Engineer: Which surface of the target does this nanobody cover? The target is a YCII-related domain-containing protein from the Terrabacteria group, possibly just one domain of it.

Target sequence: MPAPPRQPDDNLGRSPPDHLTGDSEGTNNQMPTFMAIITYGDRAIRDTARPRHREYLQHLLDTGKLHESGPFTDDSGAAIVYRAADEAEARSLLENDPYSQDGALAESRLVEWNILFSSRA

Starting nanobody: EVQLQASGGGLVQPGGSLRLSCAASGIISRILAMSWYRQAPGKQREVVATIARHGTTYYQDSVEGRFTISRDMAKNTVYLQMNSLKPEDTAVYFCNAFVSGTYWRRYWGQGTQVTVSS

Analyst: It covers a patch of helices, a strand and nearby loops, around target residues 42 to 48 and 91 to 110. Numbering is sequential along each chain and follows no antibody scheme. All structures and outcomes here are computed, with no experiment to confirm them.

Engineer: Each variant is built on the best design so far, the incumbent, and compared with it. What do A52L and Y103H do to the starting nanobody?

Analyst: The pair is disfavored by the calculation. Binder Ala52 in CDR2 rests against target Gln101, and binder Tyr103 in CDR3 grazes target Ser108. The variant cannot be placed reliably, and neither substitution can be blamed alone.

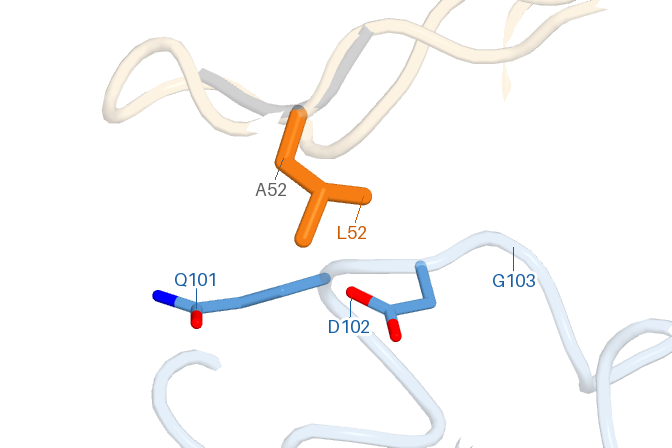
A52L is overlaid on the incumbent's pose, with the old side chain gray, the new one orange, and target Gln101, Asp102 and Gly103 blue. These views use one predicted model apiece and draw its polar contacts as dashes; the text counts only contacts that most of the models share.

Engineer: What about A52R alone?

Analyst: It comes out behind in the prediction. Arginine puts a long, charged chain where a methyl group meets target Gln101. Crowding is plausible, though the new pose is too uncertain to show it.

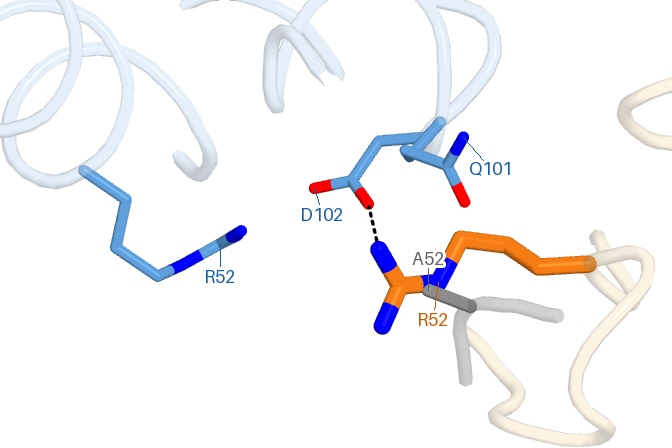
A52R is shown with target Arg52, Gln101 and Asp102.

Engineer: And A52T?

Analyst: That is also expected to hurt, and its placement is unclear. Even threonine is bulkier than alanine, so I infer that there is little room beside target Gln101.

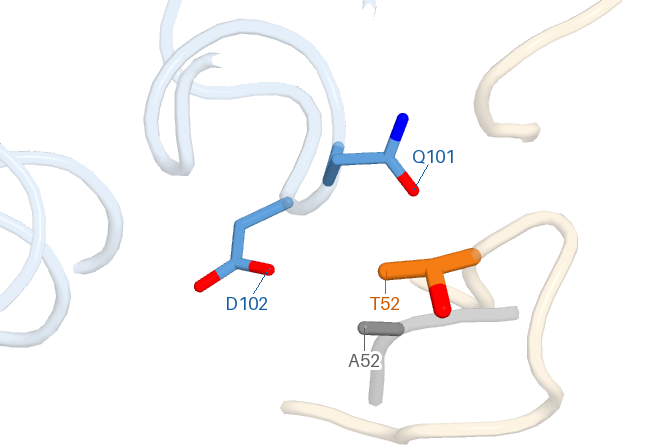
A52T appears beside target Gln101 and Asp102.

Engineer: How does F98L fare, in CDR3?

Analyst: The calculation disfavors it. Binder Phe98 lies against target Leu105 and Glu107, while the leucine variant has no dependable pose. Hydrophobicity alone may not replace a broad, flat ring.

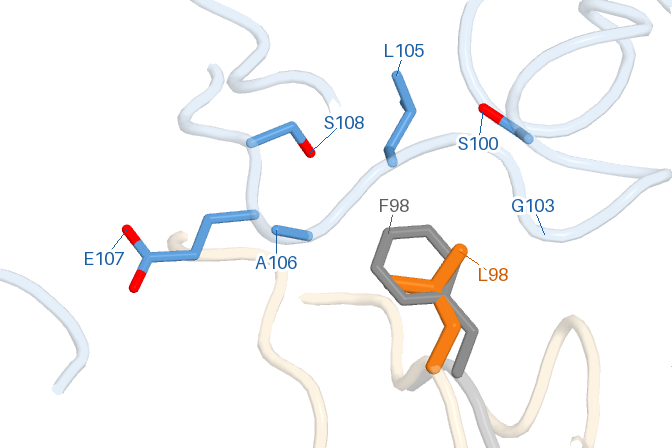
F98L is shown with target residues including Leu105 and Glu107.

Engineer: And F98S at the same position?

Analyst: It too falls behind in the prediction. Small, polar serine would presumably leave target Leu105 less covered, although its contacts cannot be assigned. The starting design remains the incumbent.

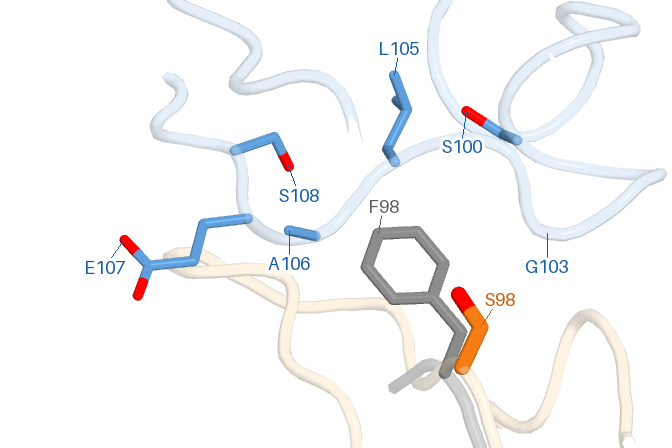
F98S appears near target Ser100, Leu105 and Glu107.

Engineer: What does R106Q do, further along CDR3?

Analyst: It is strongly favored by the calculation and is carried forward. Binder Arg106 hydrogen-bonds to the backbone of target Gly103 and Leu105. Glutamine keeps the Leu105 bond and settles against target Ala106, with which it also forms a backbone-to-backbone hydrogen bond. The shorter, neutral side chain may let the loop fit more closely along the target strand.

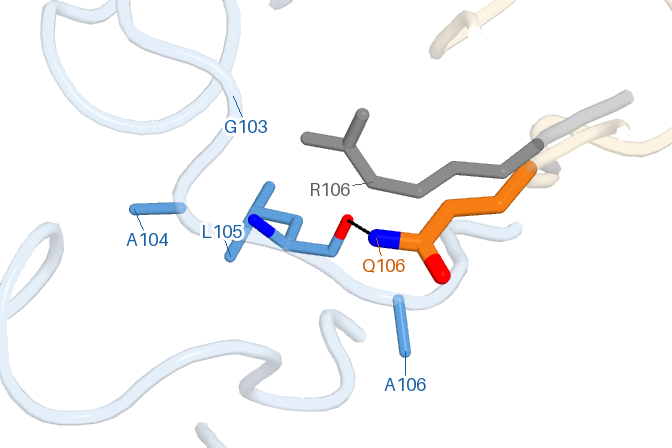
R106Q is shown with target Gly103, Ala104, Leu105 and Ala106.

Engineer: On that incumbent, what about S100N with Y103E?

Analyst: They are expected to hurt badly. In the incumbent's CDR3, Ser100 hydrogen-bonds to target Glu95, while binder Tyr103 now bonds to target Glu107 and leans on target Arg109. The variant has no trustworthy placement. Asparagine might fit poorly, or glutamate might repel Glu107, but the effects cannot be separated.

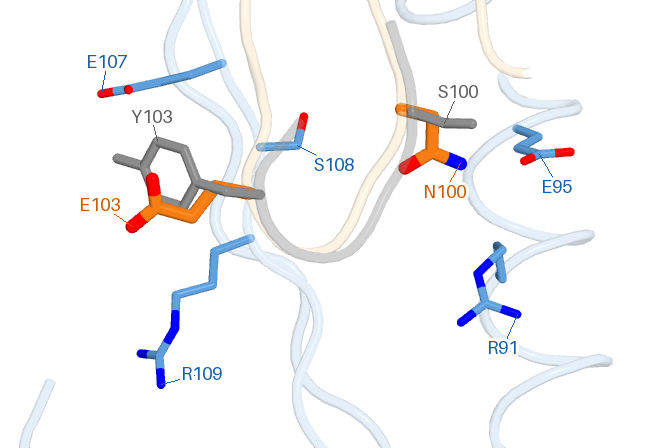
S100N and Y103E are overlaid on the incumbent's pose near target Glu95, Glu107 and Arg109.

Engineer: How about Y58K in CDR2?

Analyst: It comes out far behind in the prediction. Binder Tyr58 covers target Ala44 and Ile45 on a helix, whereas lysine sits close to target Arg52. Trading nonpolar contact for repulsion between positive charges is the likely cost.

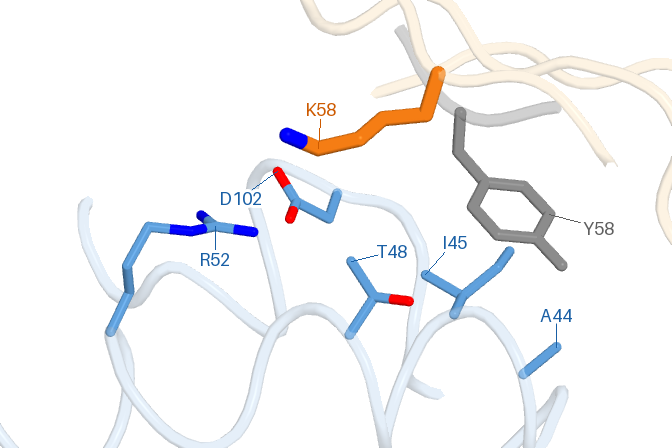
Y58K is shown with target Ala44, Ile45 and Arg52.

Engineer: What happens with A33V in CDR1?

Analyst: The prediction is essentially level, so the incumbent stays. Binder Ala33 only brushes target residues Ser100 through Gly103. Valine makes fuller contact with target Gln101, Asp102 and Gly103, yet that brings no computed gain.

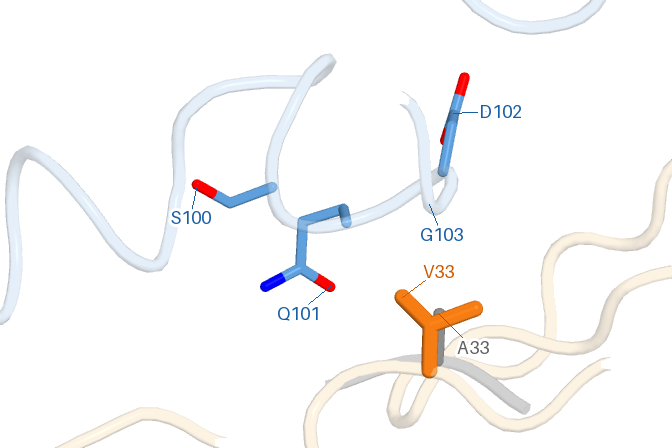
A33V appears beside target Ser100, Gln101, Asp102 and Gly103.

Engineer: And R53W together with Y103Q?

Analyst: The calculation strongly disfavors them. Binder Arg53 in CDR2 forms a salt bridge with target Glu95, which tryptophan cannot reproduce. Y103Q also replaces the side chain that meets target Glu107 and Arg109. Either loss could matter, and the variant's pose is unresolved.

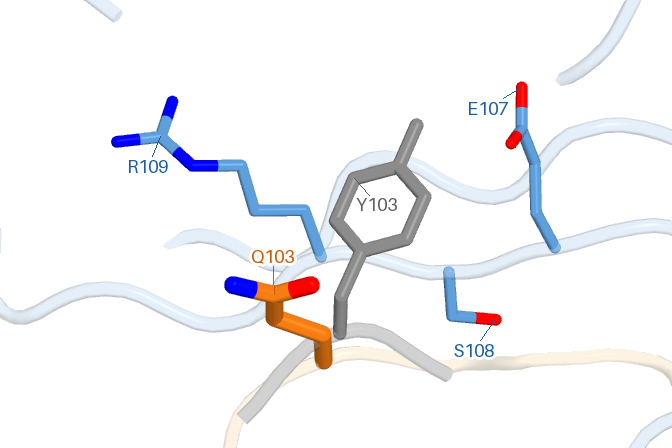
Y103Q is overlaid on the incumbent's pose beside target Glu107, Ser108 and Arg109.

Engineer: What about Y103I with W104F, both in CDR3?

Analyst: This pair comes out ahead in the prediction, and both join R106Q in the incumbent. Binder Ile103 gives up tyrosine's hydrogen bond but lies against target Glu107 and Arg109, whose side chains have nonpolar stems. Binder Phe104, like tryptophan, contacts target Arg91, Leu94, Glu95 and Ser108, and keeps the main-chain hydrogen bond with Ser108. Smaller hydrophobic groups may fit more comfortably, but neither substitution earns the credit alone.

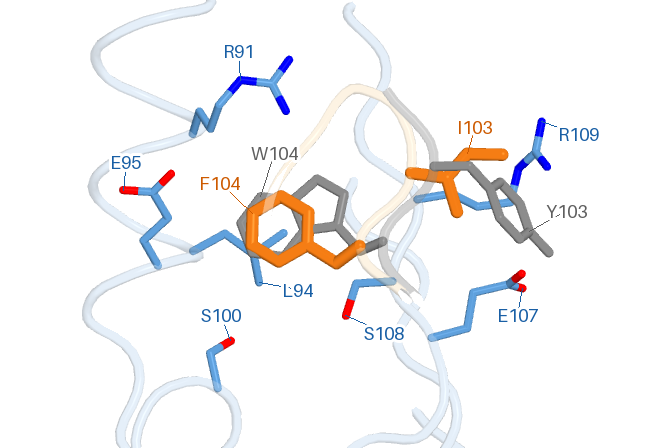
Y103I and W104F are shown with target Arg91, Leu94, Glu95 and Glu107 through Arg109.

Engineer: What does S100G do?

Analyst: It is expected to hurt a great deal. Binder Ser100 touches and hydrogen-bonds to target Glu95, while glycine makes no lasting contact with the target. The missing hydroxyl probably matters, and extra loop flexibility may add to the cost.

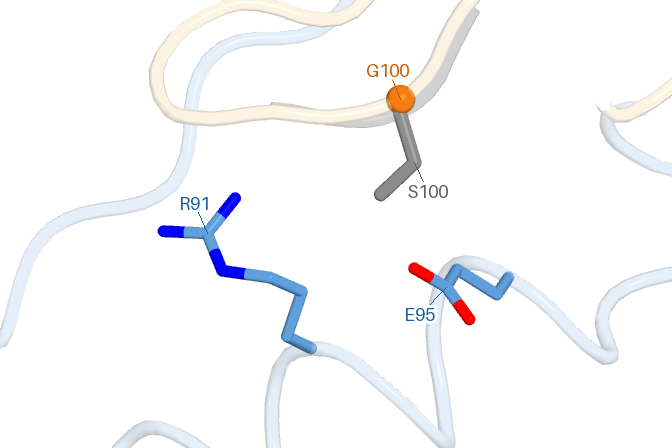
S100G appears with target Arg91 and Glu95.

Engineer: How does F98L fare on this incumbent?

Analyst: Here it is heavily disfavored by the calculation. Binder Phe98 sits against target Ser100 and Leu105, whereas leucine meets target Ser100 and Gly103. Binder Gln106 picks up contact with Leu105, apparently without making up for the ring.

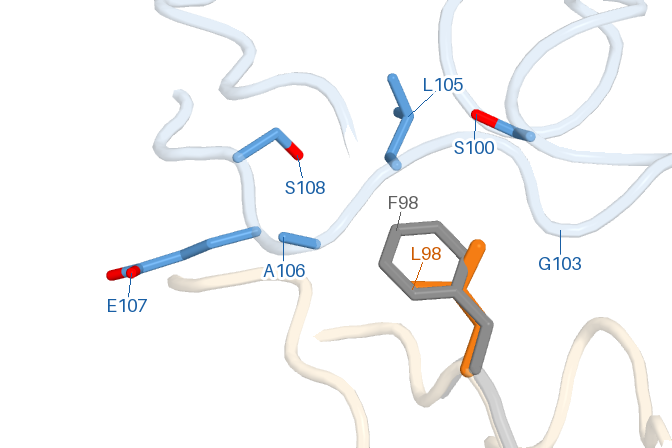
F98L is shown near target Ser100, Gly103 and Leu105.

Engineer: And G101Q, also in CDR3?

Analyst: The prediction puts it behind. Both residues hydrogen-bond through their backbone to target Arg91, so the contacts do not explain the result. The loop may need a bend that glycine makes more easily.

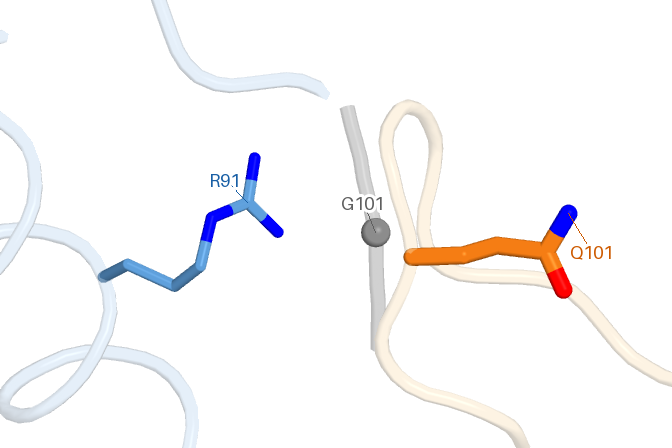
G101Q appears beside target Arg91.

Engineer: What about A33P?

Analyst: It is expected to help, and it enters the incumbent. Proline turns alanine's glancing touch into packing against target Gln101, Asp102 and Gly103, although binder framework residue Val47 loses a backbone hydrogen bond to target Asp42. Valine reaches the same residues without benefit on an earlier incumbent, so contact alone seems insufficient. Proline's ring may hold CDR1 in a suitable shape.

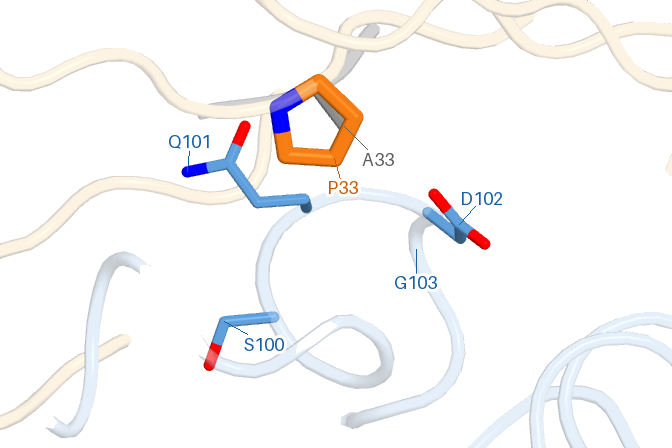
A33P is shown with target Ser100, Gln101, Asp102 and Gly103.

Engineer: How do L32R and F104W fare together?

Analyst: They land far behind in the prediction. Binder Leu32 in CDR1 and Phe104 both touch target Glu95, and the variant cannot be positioned with confidence. Tryptophan is accommodated in earlier designs, which casts suspicion on the arginine, but this pair isolates neither substitution.

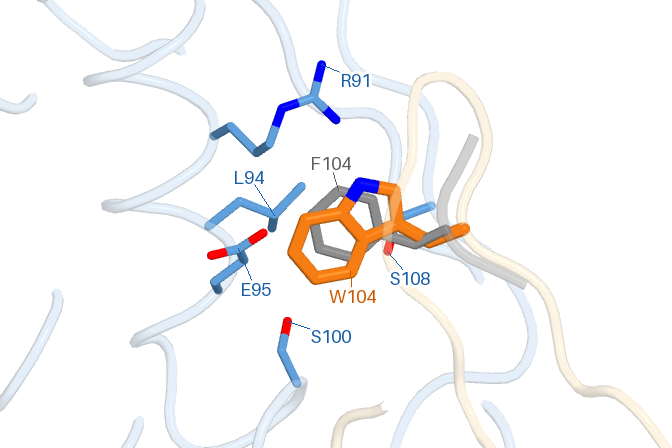
F104W is overlaid on the incumbent's pose among target Arg91, Leu94, Glu95 and Ser108.

Engineer: What does I103H do?

Analyst: It makes no appreciable computed difference, so isoleucine stays. Histidine keeps the contacts with target Glu107 and Arg109 and adds a hydrogen bond to Glu107. That bond may only repay the cost of taking polar groups out of water.

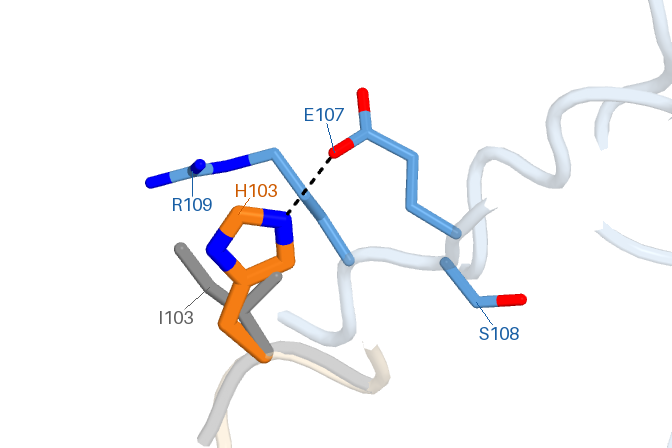
I103H appears with target Glu107, Ser108 and Arg109.

Engineer: And I103L?

Analyst: The calculation finds it about even, and the incumbent is unchanged. Leucine lies against target Glu107 and Arg109 as isoleucine does, suggesting that the exact branching matters little here.

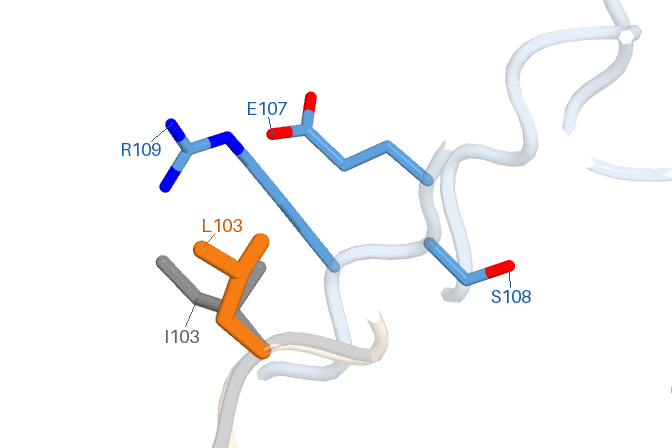
I103L is shown beside target Glu107, Ser108 and Arg109.

Engineer: Which design is best overall?

Analyst: The one carrying A33P, Y103I, W104F and R106Q. It comes out far ahead of the start in the prediction, with a confidently modelled interface.

Final nanobody: EVQLQASGGGLVQPGGSLRLSCAASGIISRILPMSWYRQAPGKQREVVATIARHGTTYYQDSVEGRFTISRDMAKNTVYLQMNSLKPEDTAVYFCNAFVSGTIFRQYWGQGTQVTVSS

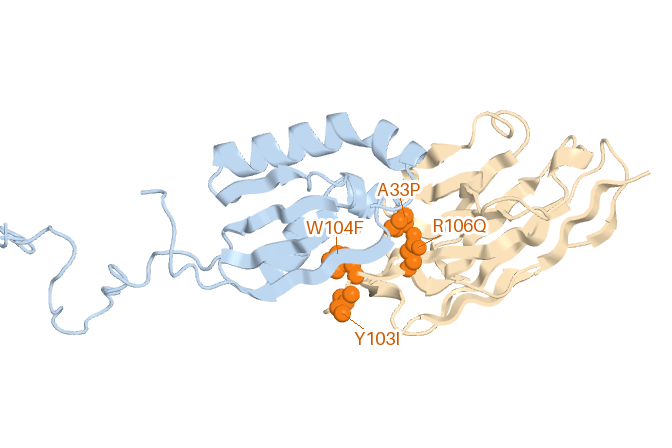
The whole final complex shows the target in pale blue, the binder in pale orange, and the side chains that differ from the start as orange spheres.

Engineer: So what does this target want from a binder?

Analyst: The predictions favor a CDR3 that makes main-chain hydrogen bonds with the target strand. Glutamine in place of arginine at binder position 106 gives the clearest gain. They also favor phenylalanine at binder position 98 against target Leu105, serine at 100 to bond with target Glu95, glycine at 101, and an aromatic ring at 104 beside target Leu94. Binder position 103 is more permissive, with isoleucine, leucine and histidine about equal alongside Phe104.

Elsewhere on the binder, they favor proline at 33, a small alanine at 52, and tyrosine at 58 over target Ile45. Keeping binder Leu32 and Arg53 is prudent, though each is changed only in a pair and the Arg53 salt bridge is not among the final contacts. The predictions argue against enlarging binder Ala52 or Gly101, removing the binder's Phe98 ring or Ser100 hydroxyl, and bringing a positive charge close to target Arg52.